# Shaping a helical minibinder against a fish galectin

The starting design is a 63-residue minibinder that lays two helices across strands and neighbouring loops of its target, a galectin from teleost fish.

Target sequence: MSSSSWHRAPTPPQCRHLTLKERREGGMAEKDNKKENEEYVGAIQGGLRPTMRLVVMGIVNKKPQSMVVSLSSDPVEEDFEGDVGLQVKVNFLAKAVQRNARLAGSWGTSENTLAYFPFAAGEPFKMEIVCEHQQFRILVDGQPLCGFTHRLSPLASLTALRVFGDLRLTKLLSSPSSPVCWGPGCSSEYQTE

Starting design: QSAEEQYYETQESFPQRVQRFLQQARQQGISPEEARQMLQRMQESHQEFMQFFLELIEEERQQ

Structure prediction before any mutation:
């Protein structure tokens, strides 16, 4: 209880709240004032690892244009141009979900294949980003939505989950590991590595 | 927006979310059996949100 306890609100046994903080870049071009106070950044202590799940719960704004959920490195020094291992950009107007990565300052080819668009204005959503050994698997409201094969190594360099755009974030959680896998590929106790 | 307002809006919007899902599933050729399983998971997520808002309402009322 002694410190920072508010960002460690109790969680279910399989989940742990990420540390939330306001975006703190200095908006140098617009001059250190900035209006992007809607960015939430959660720290991934120890960096991202396979078997981790990141849970983003929020409510889409009433007149949304886009929102972004991304995994990146977050050097304290302010180097904002670090690698992005996964960016999920939701375009509400086009009803598209774009996935990409930025390595060494360059964005790669966007992946846009999508079975259905699960978001709507004013509606709540629960997005899960499951880090598997070879890909991210993205689910919304429990439904598989899309995937993204890893482009960045090592995954542990991804230390920040960033969420911004036309939403209100209600909860941000991480699960360092599932104690038991309950899917077709791991119906017993653990997926073999 | 208060937790209570979010609770009722979430409750009222769920049928439309289901309809939208079913239309998209049909357009993508998802089998009825698979769509039913996906819908069950969607309902479970919905219940998780409803419970989350109930807890927030309780906290707001105890202030």
């Amino acid at each position: 209880m002694s410190s920072s306890s508010w960002h460690r609100a109790p969680t279910p046994p399989q989940c742990r709240h990420l540390t939330l903080k306001e975006r703190r870049e200095g908006g140098m071009a617009e001059k250190d004032n900035k209006k992007e106070n809607e960015e939430y950044v959660g720290a991934i202590q120890g960096g991202l690892r396979p078997t981790m799940r990141l849970v983003v719960m929020g409510i889409v704004n009433k007149k949304p244009q886009s929102m972004v959920v991304s995994l990146s490195s977050d050097p304290v020094e302010e180097d904002f141009e670090g690698d992005v291992g996964l960016q999920v950009k939701v375009n509400f107007l086009a009803k598209a979900v774009q996935r990409n990565a930025r390595l060494a300052g360059s964005w790669g080819t966007s992946e846009n294949t999508l079975a259905y668009f699960p978001f709507a204005a004013g509606e709540p959503f629960k997005m899960e980003i499951v880090c598997e050994h070879q890909q991210f698997r993205i689910l919304v409201d429990g439904q598989p939505l899309c995937g993204f094969t890893h482009r960045l190594s090592p995954l542990a360099s991804l230390t920040a989950l960033r969420v911004f755009g036309d939403l209100r974030l209600t909860k941000l959680l991480s699960s360092p590991s599932s104690p038991v896998c309950w899917g077709p590929g791991c119906s017993s106790e653990y997926q073999t590595e | 927006q208060s937790a209570e307002e979010q609770y009722y809006e979430t409750q009222e919007s769920f049928p439309q979310r289901v309809q939208r899902f079913l239309q998209q599933a049909r357009q993508q050729g998802i089998s009825p059996e698979e769509a039913r399983q996906m819908l069950q998971r969607m309902q479970e997520s919905h219940q998780e949100f409803m419970q989350f808002f109930l807890e927030l309402i309780e906290e707001e009322r105890q202030q």

All structures and binding outcomes here come from computation, not from laboratory measurement.

On the binder's first helix, R17 and R20 form salt bridges with target E123. On the second, F49 rests against target M57, P124, F125 and K126, while E48 pairs with that same lysine. Each step changes the baseline, meaning the best design so far.

## Step 1

Problem: Binder R20 pairs with target E123, L39 has no stable contact, and F49 sits on the patch around target M57. What do R20→N, L39→F and F49→V do together?

Solution: They are predicted to weaken binding, so the baseline stays. No reliable pose emerges. Losing a charge and shrinking a packed side chain could both matter, but their effects cannot be separated.

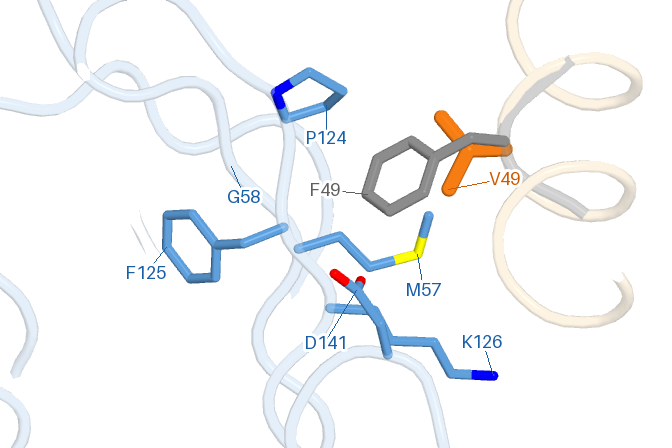
F49→V near target M57, P124, F125 and K126, with the old side chain gray, the new one orange and target residues blue. These views use one predicted model apiece and draw its polar contacts as dashes; the description keeps to bonds found in a majority of the models.

## Step 2

Problem: Binder F49 touches target M57, P124, F125 and K126. How does F49→M fare?

Solution: This replacement is predicted to strengthen binding and enters the baseline. M49 keeps all those contacts except P124. Binder F52 gains target M57 and binder R20 hydrogen-bonds to the target's P118 backbone, though binder R17 and R41 lose contacts. A flexible nonpolar chain may let the helices settle better.

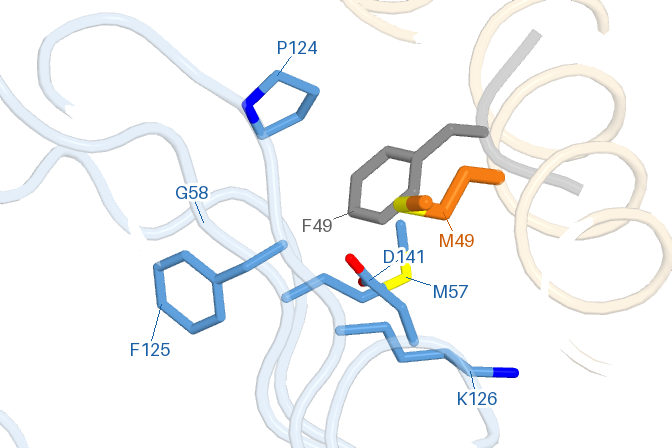
F49→M beside target M57, P124, F125 and K126.

## Step 3

Problem: M42, on the binder's second helix, lies against target Q143. What follows from M42→F?

Solution: Predicted binding strengthens, and F42 is kept. The ring rests on target D141, while binder F21 takes up Q143 and binder Q28 hydrogen-bonds to the target's A115 backbone. The added bulk probably improves the fit along these loops.

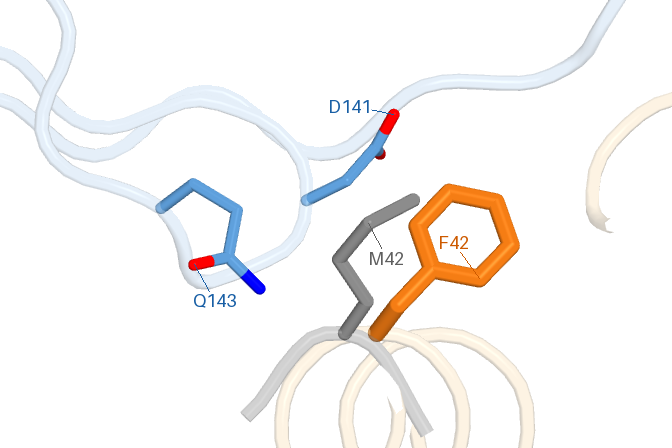
M42→F with target D141 and Q143.

## Step 4

Problem: Binder F52 leans on the target's strand residues M57 and K171. What does F52→E change?

Solution: Binding is predicted to stay about level, and the baseline retains F52. E52 gives up M57 but still lies along K171, now with a salt bridge. Elsewhere, salt bridges appear as hydrogen bonds to the target backbone vanish, so gains and losses plausibly cancel.

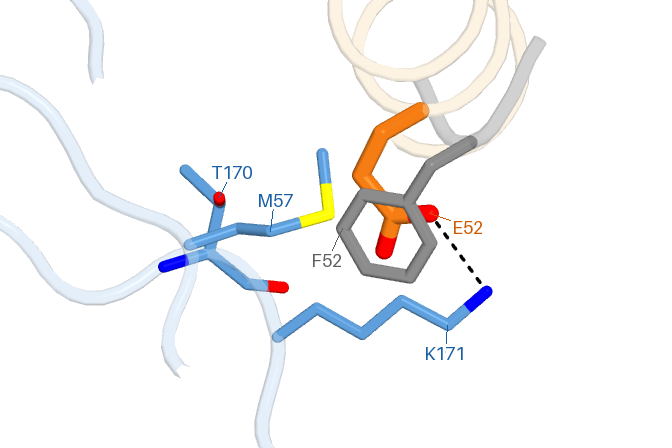
F52→E among target M57, T170 and K171.

## Step 5

Problem: Binder F21 contacts target Q143, E48 pairs with target K126, and F53 touches target T170. What comes of F21→V, E48→S and F53→K?

Solution: The combination is predicted to weaken binding sharply and is discarded. The binder cannot be placed with confidence, perhaps because two aromatic contacts and a salt bridge are removed at once.

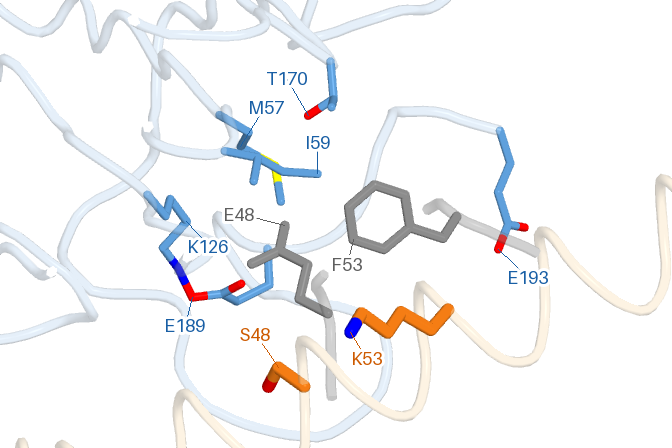
E48→S and F53→K with target M57, I59, K126 and T170.

## Step 6

Problem: Binder F52 covers target M57 and K171. What is the effect of F52→D?

Solution: Modelled binding weakens, so F52 stays. D52 forms a salt bridge with K171 but does not pack against it. The pose shifts, and binder R20, Q24 and Q28 lose their hydrogen bonds to the target backbone. Since glutamate is tolerated, the likely difficulty is aspartate's shorter reach.

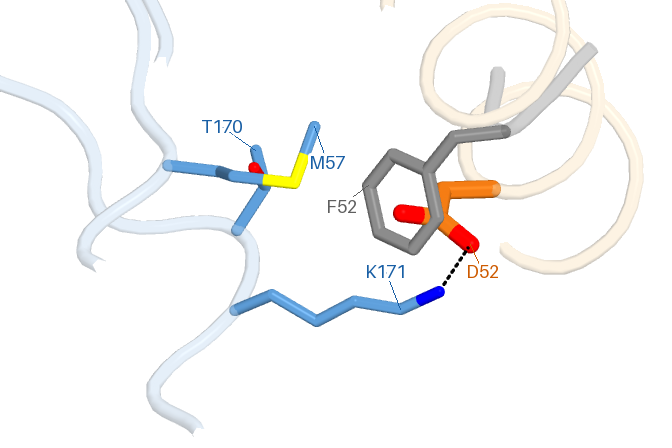
F52→D among target M57, T170 and K171.

## Step 7

Problem: Binder E48 lies along target K126 and forms a salt bridge with it. How does E48→L turn out?

Solution: It is predicted to weaken binding greatly, and E48 remains. No dependable pose is found. Leucine cannot balance the lysine's charge, which suggests that this ion pair helps anchor the second helix.

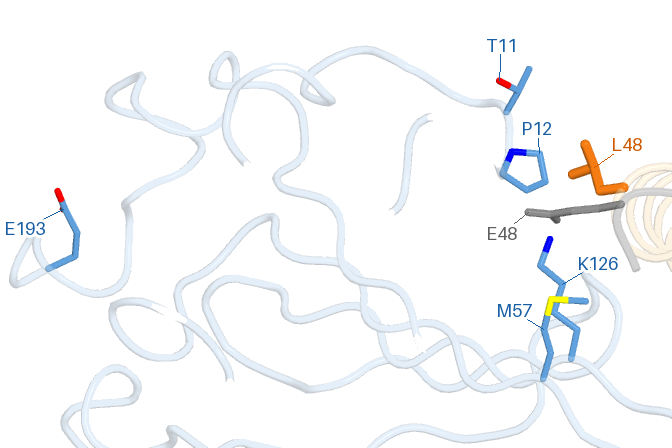
E48→L near target M57 and K126.

## Step 8

Problem: S45, a small residue on the binder's second helix, sits against target D141. What happens with S45→N?

Solution: The replacement is predicted to weaken binding and is dropped. N45 hydrogen-bonds to target K126 and D141, yet binder E48 and M49 no longer pack against K126. The new bonds seem to come at the cost of more useful contacts.

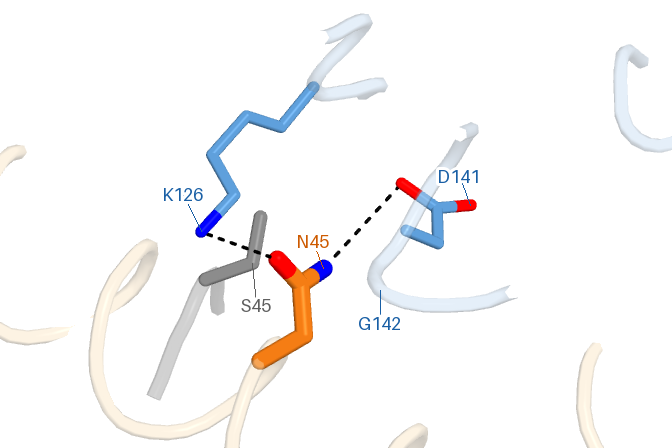
S45→N with target K126, D141 and G142.

## Step 9

Problem: Binder E55 only grazes target K171. What does E55→I do?

Solution: Predicted binding weakens, leaving the baseline unchanged. I55 makes no lasting target contact, although binder Q1 gains a hydrogen bond to target R168. The contacts do not explain this result well; a loose attraction to K171 may be lost.

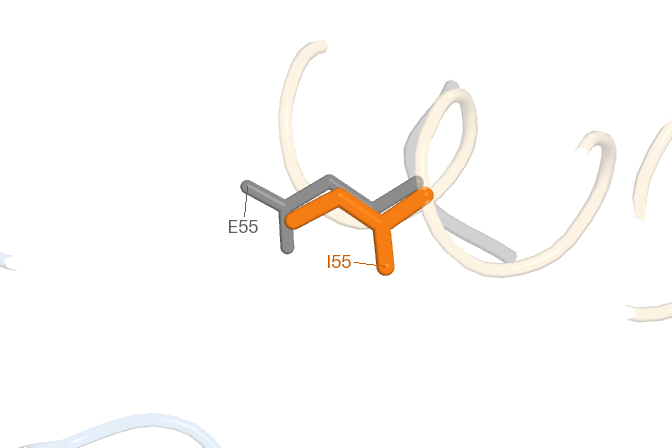
E55→I on the binder, with no target residue near enough to draw.

## Step 10

Problem: Binder R20 pairs with target E123, touches A120 and hydrogen-bonds to the P118 backbone. What results from R20→K?

Solution: It is predicted to weaken binding markedly, so arginine stays. K20 preserves only the salt bridge, and binder Q28 loses its bond to target A115. Charge alone appears insufficient: arginine's broad guanidinium group can engage several partners at once.

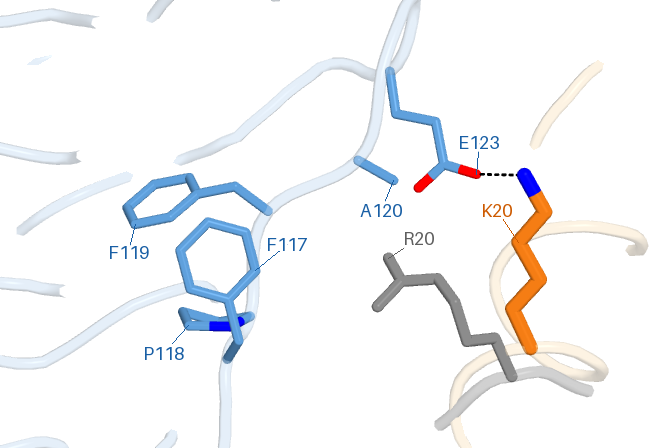
R20→K near target P118, A120 and E123.

## Step 11

Problem: Binder Q6 touches target I59, Q28 bonds to the target's A115 backbone, and M38 meets target Q143 through packing and a backbone hydrogen bond. What about Q6→T, Q28→Y and M38→T?

Solution: Together they are predicted to weaken binding severely, and none is kept. With the pose uncertain, the cause is too. Threonine suits helices poorly, and tyrosine may not reproduce glutamine's hydrogen bond.

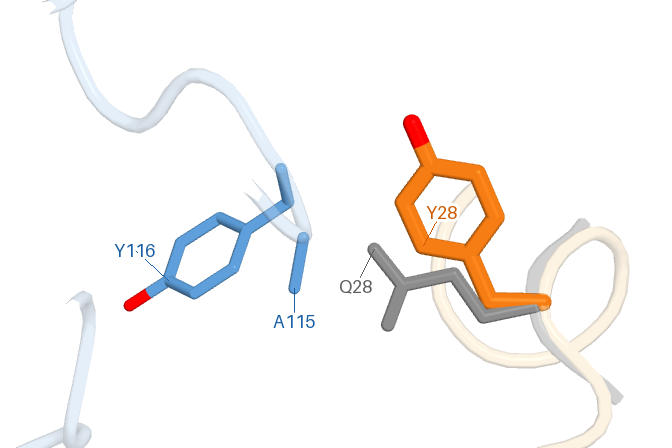
Q28→Y beside target A115 and Y116.

## Step 12

Problem: Binder Q28 hydrogen-bonds to the target's loop backbone at A115. How does Q28→I fare?

Solution: Computed binding weakens substantially, and Q28 is retained. There is no trustworthy pose to inspect. Isoleucine's branched, nonpolar side chain cannot donate a hydrogen bond, which probably loosens the hold on this loop.

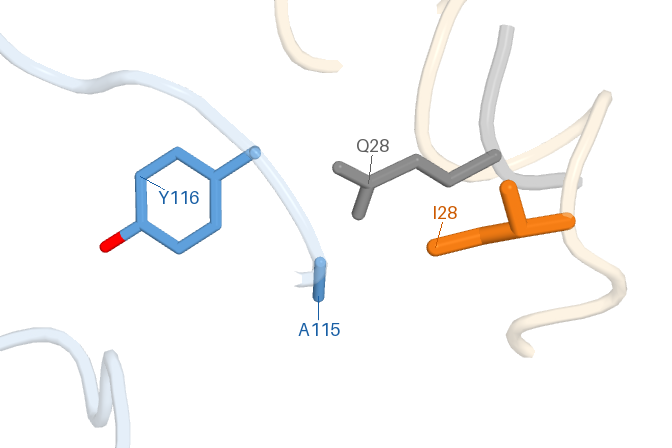
Q28→I beside target A115 and Y116.

## Step 13

Problem: Binder Q28 bonds to target A115, M49 touches target M57, F125 and K126, and F52 meets target M57 and K171. What do Q28→I, M49→K and F52→W produce?

Solution: The set is predicted to weaken binding greatly, gives no convincing pose and is left behind. Q28→I alone is already costly. A lysine beside target K126 could add repulsion, but this step cannot establish that.

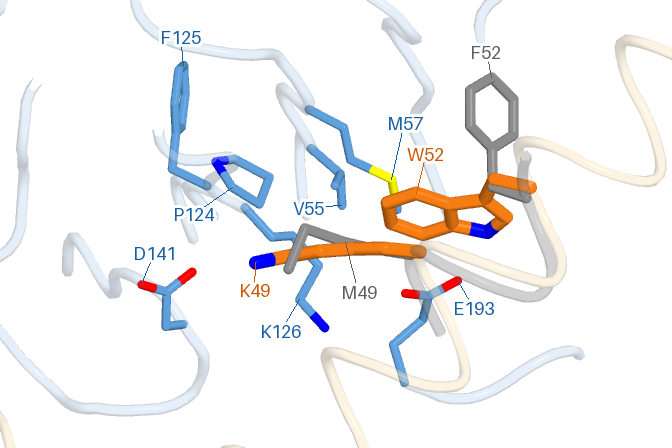
M49→K and F52→W with target M57, F125 and K126.

## Step 14

Problem: Binder R20 engages target P118, A120 and E123, M38 holds target Q143, and R41 skims target D141 through Q143. What follows from R20→K, M38→N and R41→L?

Solution: Binding is predicted to weaken steeply, so the baseline stands. The binder's placement becomes unreliable. R20→K could account for the loss by itself, leaving the other two replacements unjudged.

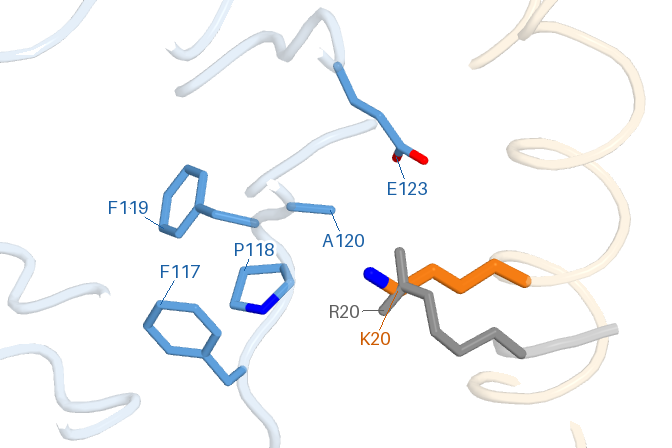
R20→K with target F117, P118, A120 and E123.

## Step 15

Problem: Binder R20 contacts target P118, A120 and E123, S45 touches target D141, and F52 rests on target M57 and K171. What happens with R20→F, S45→G and F52→M?

Solution: These are predicted to weaken binding heavily and are not carried forward. No clear pose results. Losing arginine's polar contacts is a likely contributor, and glycine may destabilize the helix.

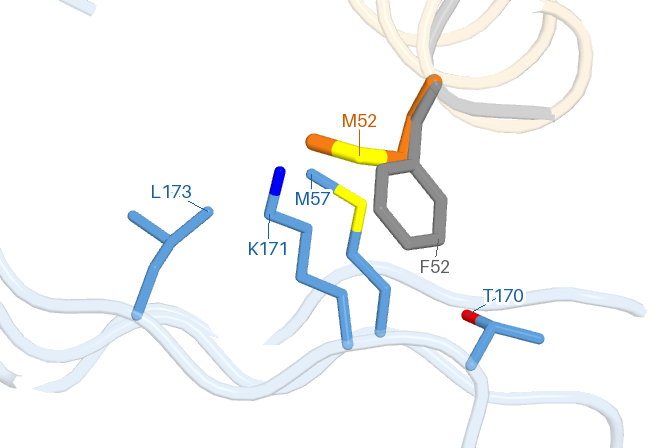
F52→M near target M57, T170 and K171.

## Step 16

Problem: In the baseline, E9 on the binder's first helix forms a salt bridge with target R168. What is the effect of E9→I?

Solution: This replacement is predicted to strengthen binding and joins the baseline. I9 nestles against target I59, while binder Q1 and Q24 gain packing with target R168 and Y116, respectively. Binder E48 loses its packing against target K126. Covering a nonpolar strand residue may be worth more here than the ion pair.

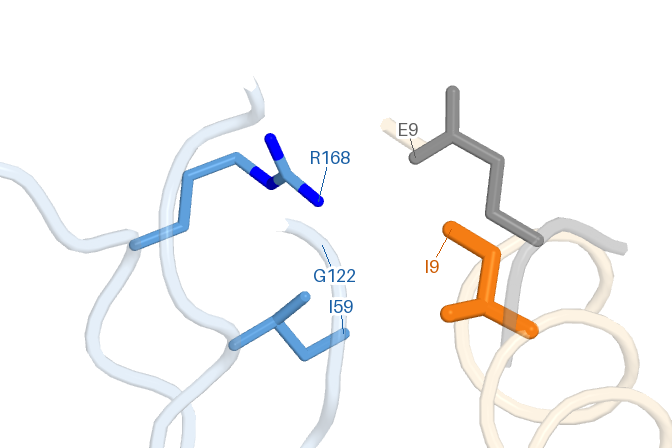
E9→I with target I59, G122 and R168.

## Step 17

Problem: Binder Q1 touches and hydrogen-bonds to target R168, Q16 brushes target E123, and M38 holds target Q143. What comes of Q1→M, Q16→R and M38→R?

Solution: Predicted binding strengthens, and all three are kept. R16 forms a salt bridge with E123, R38 preserves the Q143 contacts, and M1 only skims the target. The pose shifts: binder Q6 bonds to target T170, and binder Q28 trades its A115 hydrogen bond for packing against target Y116. The new salt bridge may contribute, but no replacement is isolated.

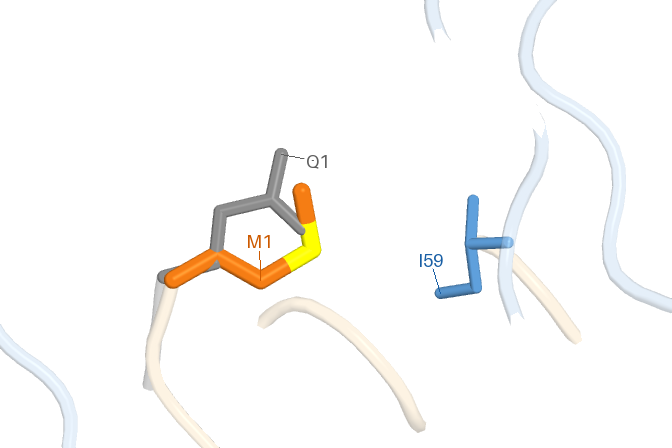
Q1→M near target I59.

## The resulting design

The best design overall carries Q1→M, E9→I, Q16→R, M38→R, M42→F and F49→M, which together are predicted to strengthen binding greatly over the start.

Final design: MSAEEQYYITQESFPRRVQRFLQQARQQGISPEEARQRLQRFQESHQEMMQFFLELIEEERQQ

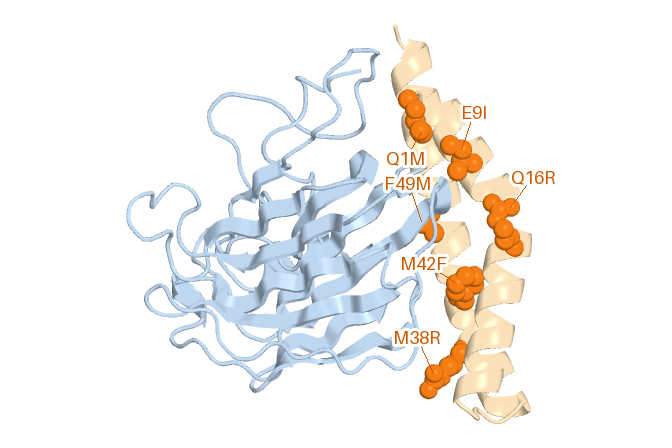
The final complex, with the target pale blue, the binder pale orange and side chains that differ from the start as orange spheres.

## What this target wants

The predictions favor nonpolar side chains over the target's strands: isoleucine at binder position 9 against I59, and methionine at 49 against M57, F125 and K126. Phenylalanine at 42 suits the loop at target D141. Binder position 52 accepts phenylalanine or glutamate, both long enough to lie against target K171.

They also favor specific polar partners: arginine at binder position 20 for target E123, possibly supported by another at 16, glutamate at 48 for target K126, and glutamine at 28 beside target A115 and Y116.

On the binder, the predictions argue against lysine at 20, aspartate at 52, asparagine in place of the small S45, and branched nonpolar residues at 28, 48 or 55. An added hydrogen bond or salt bridge is best judged alongside the contacts it displaces.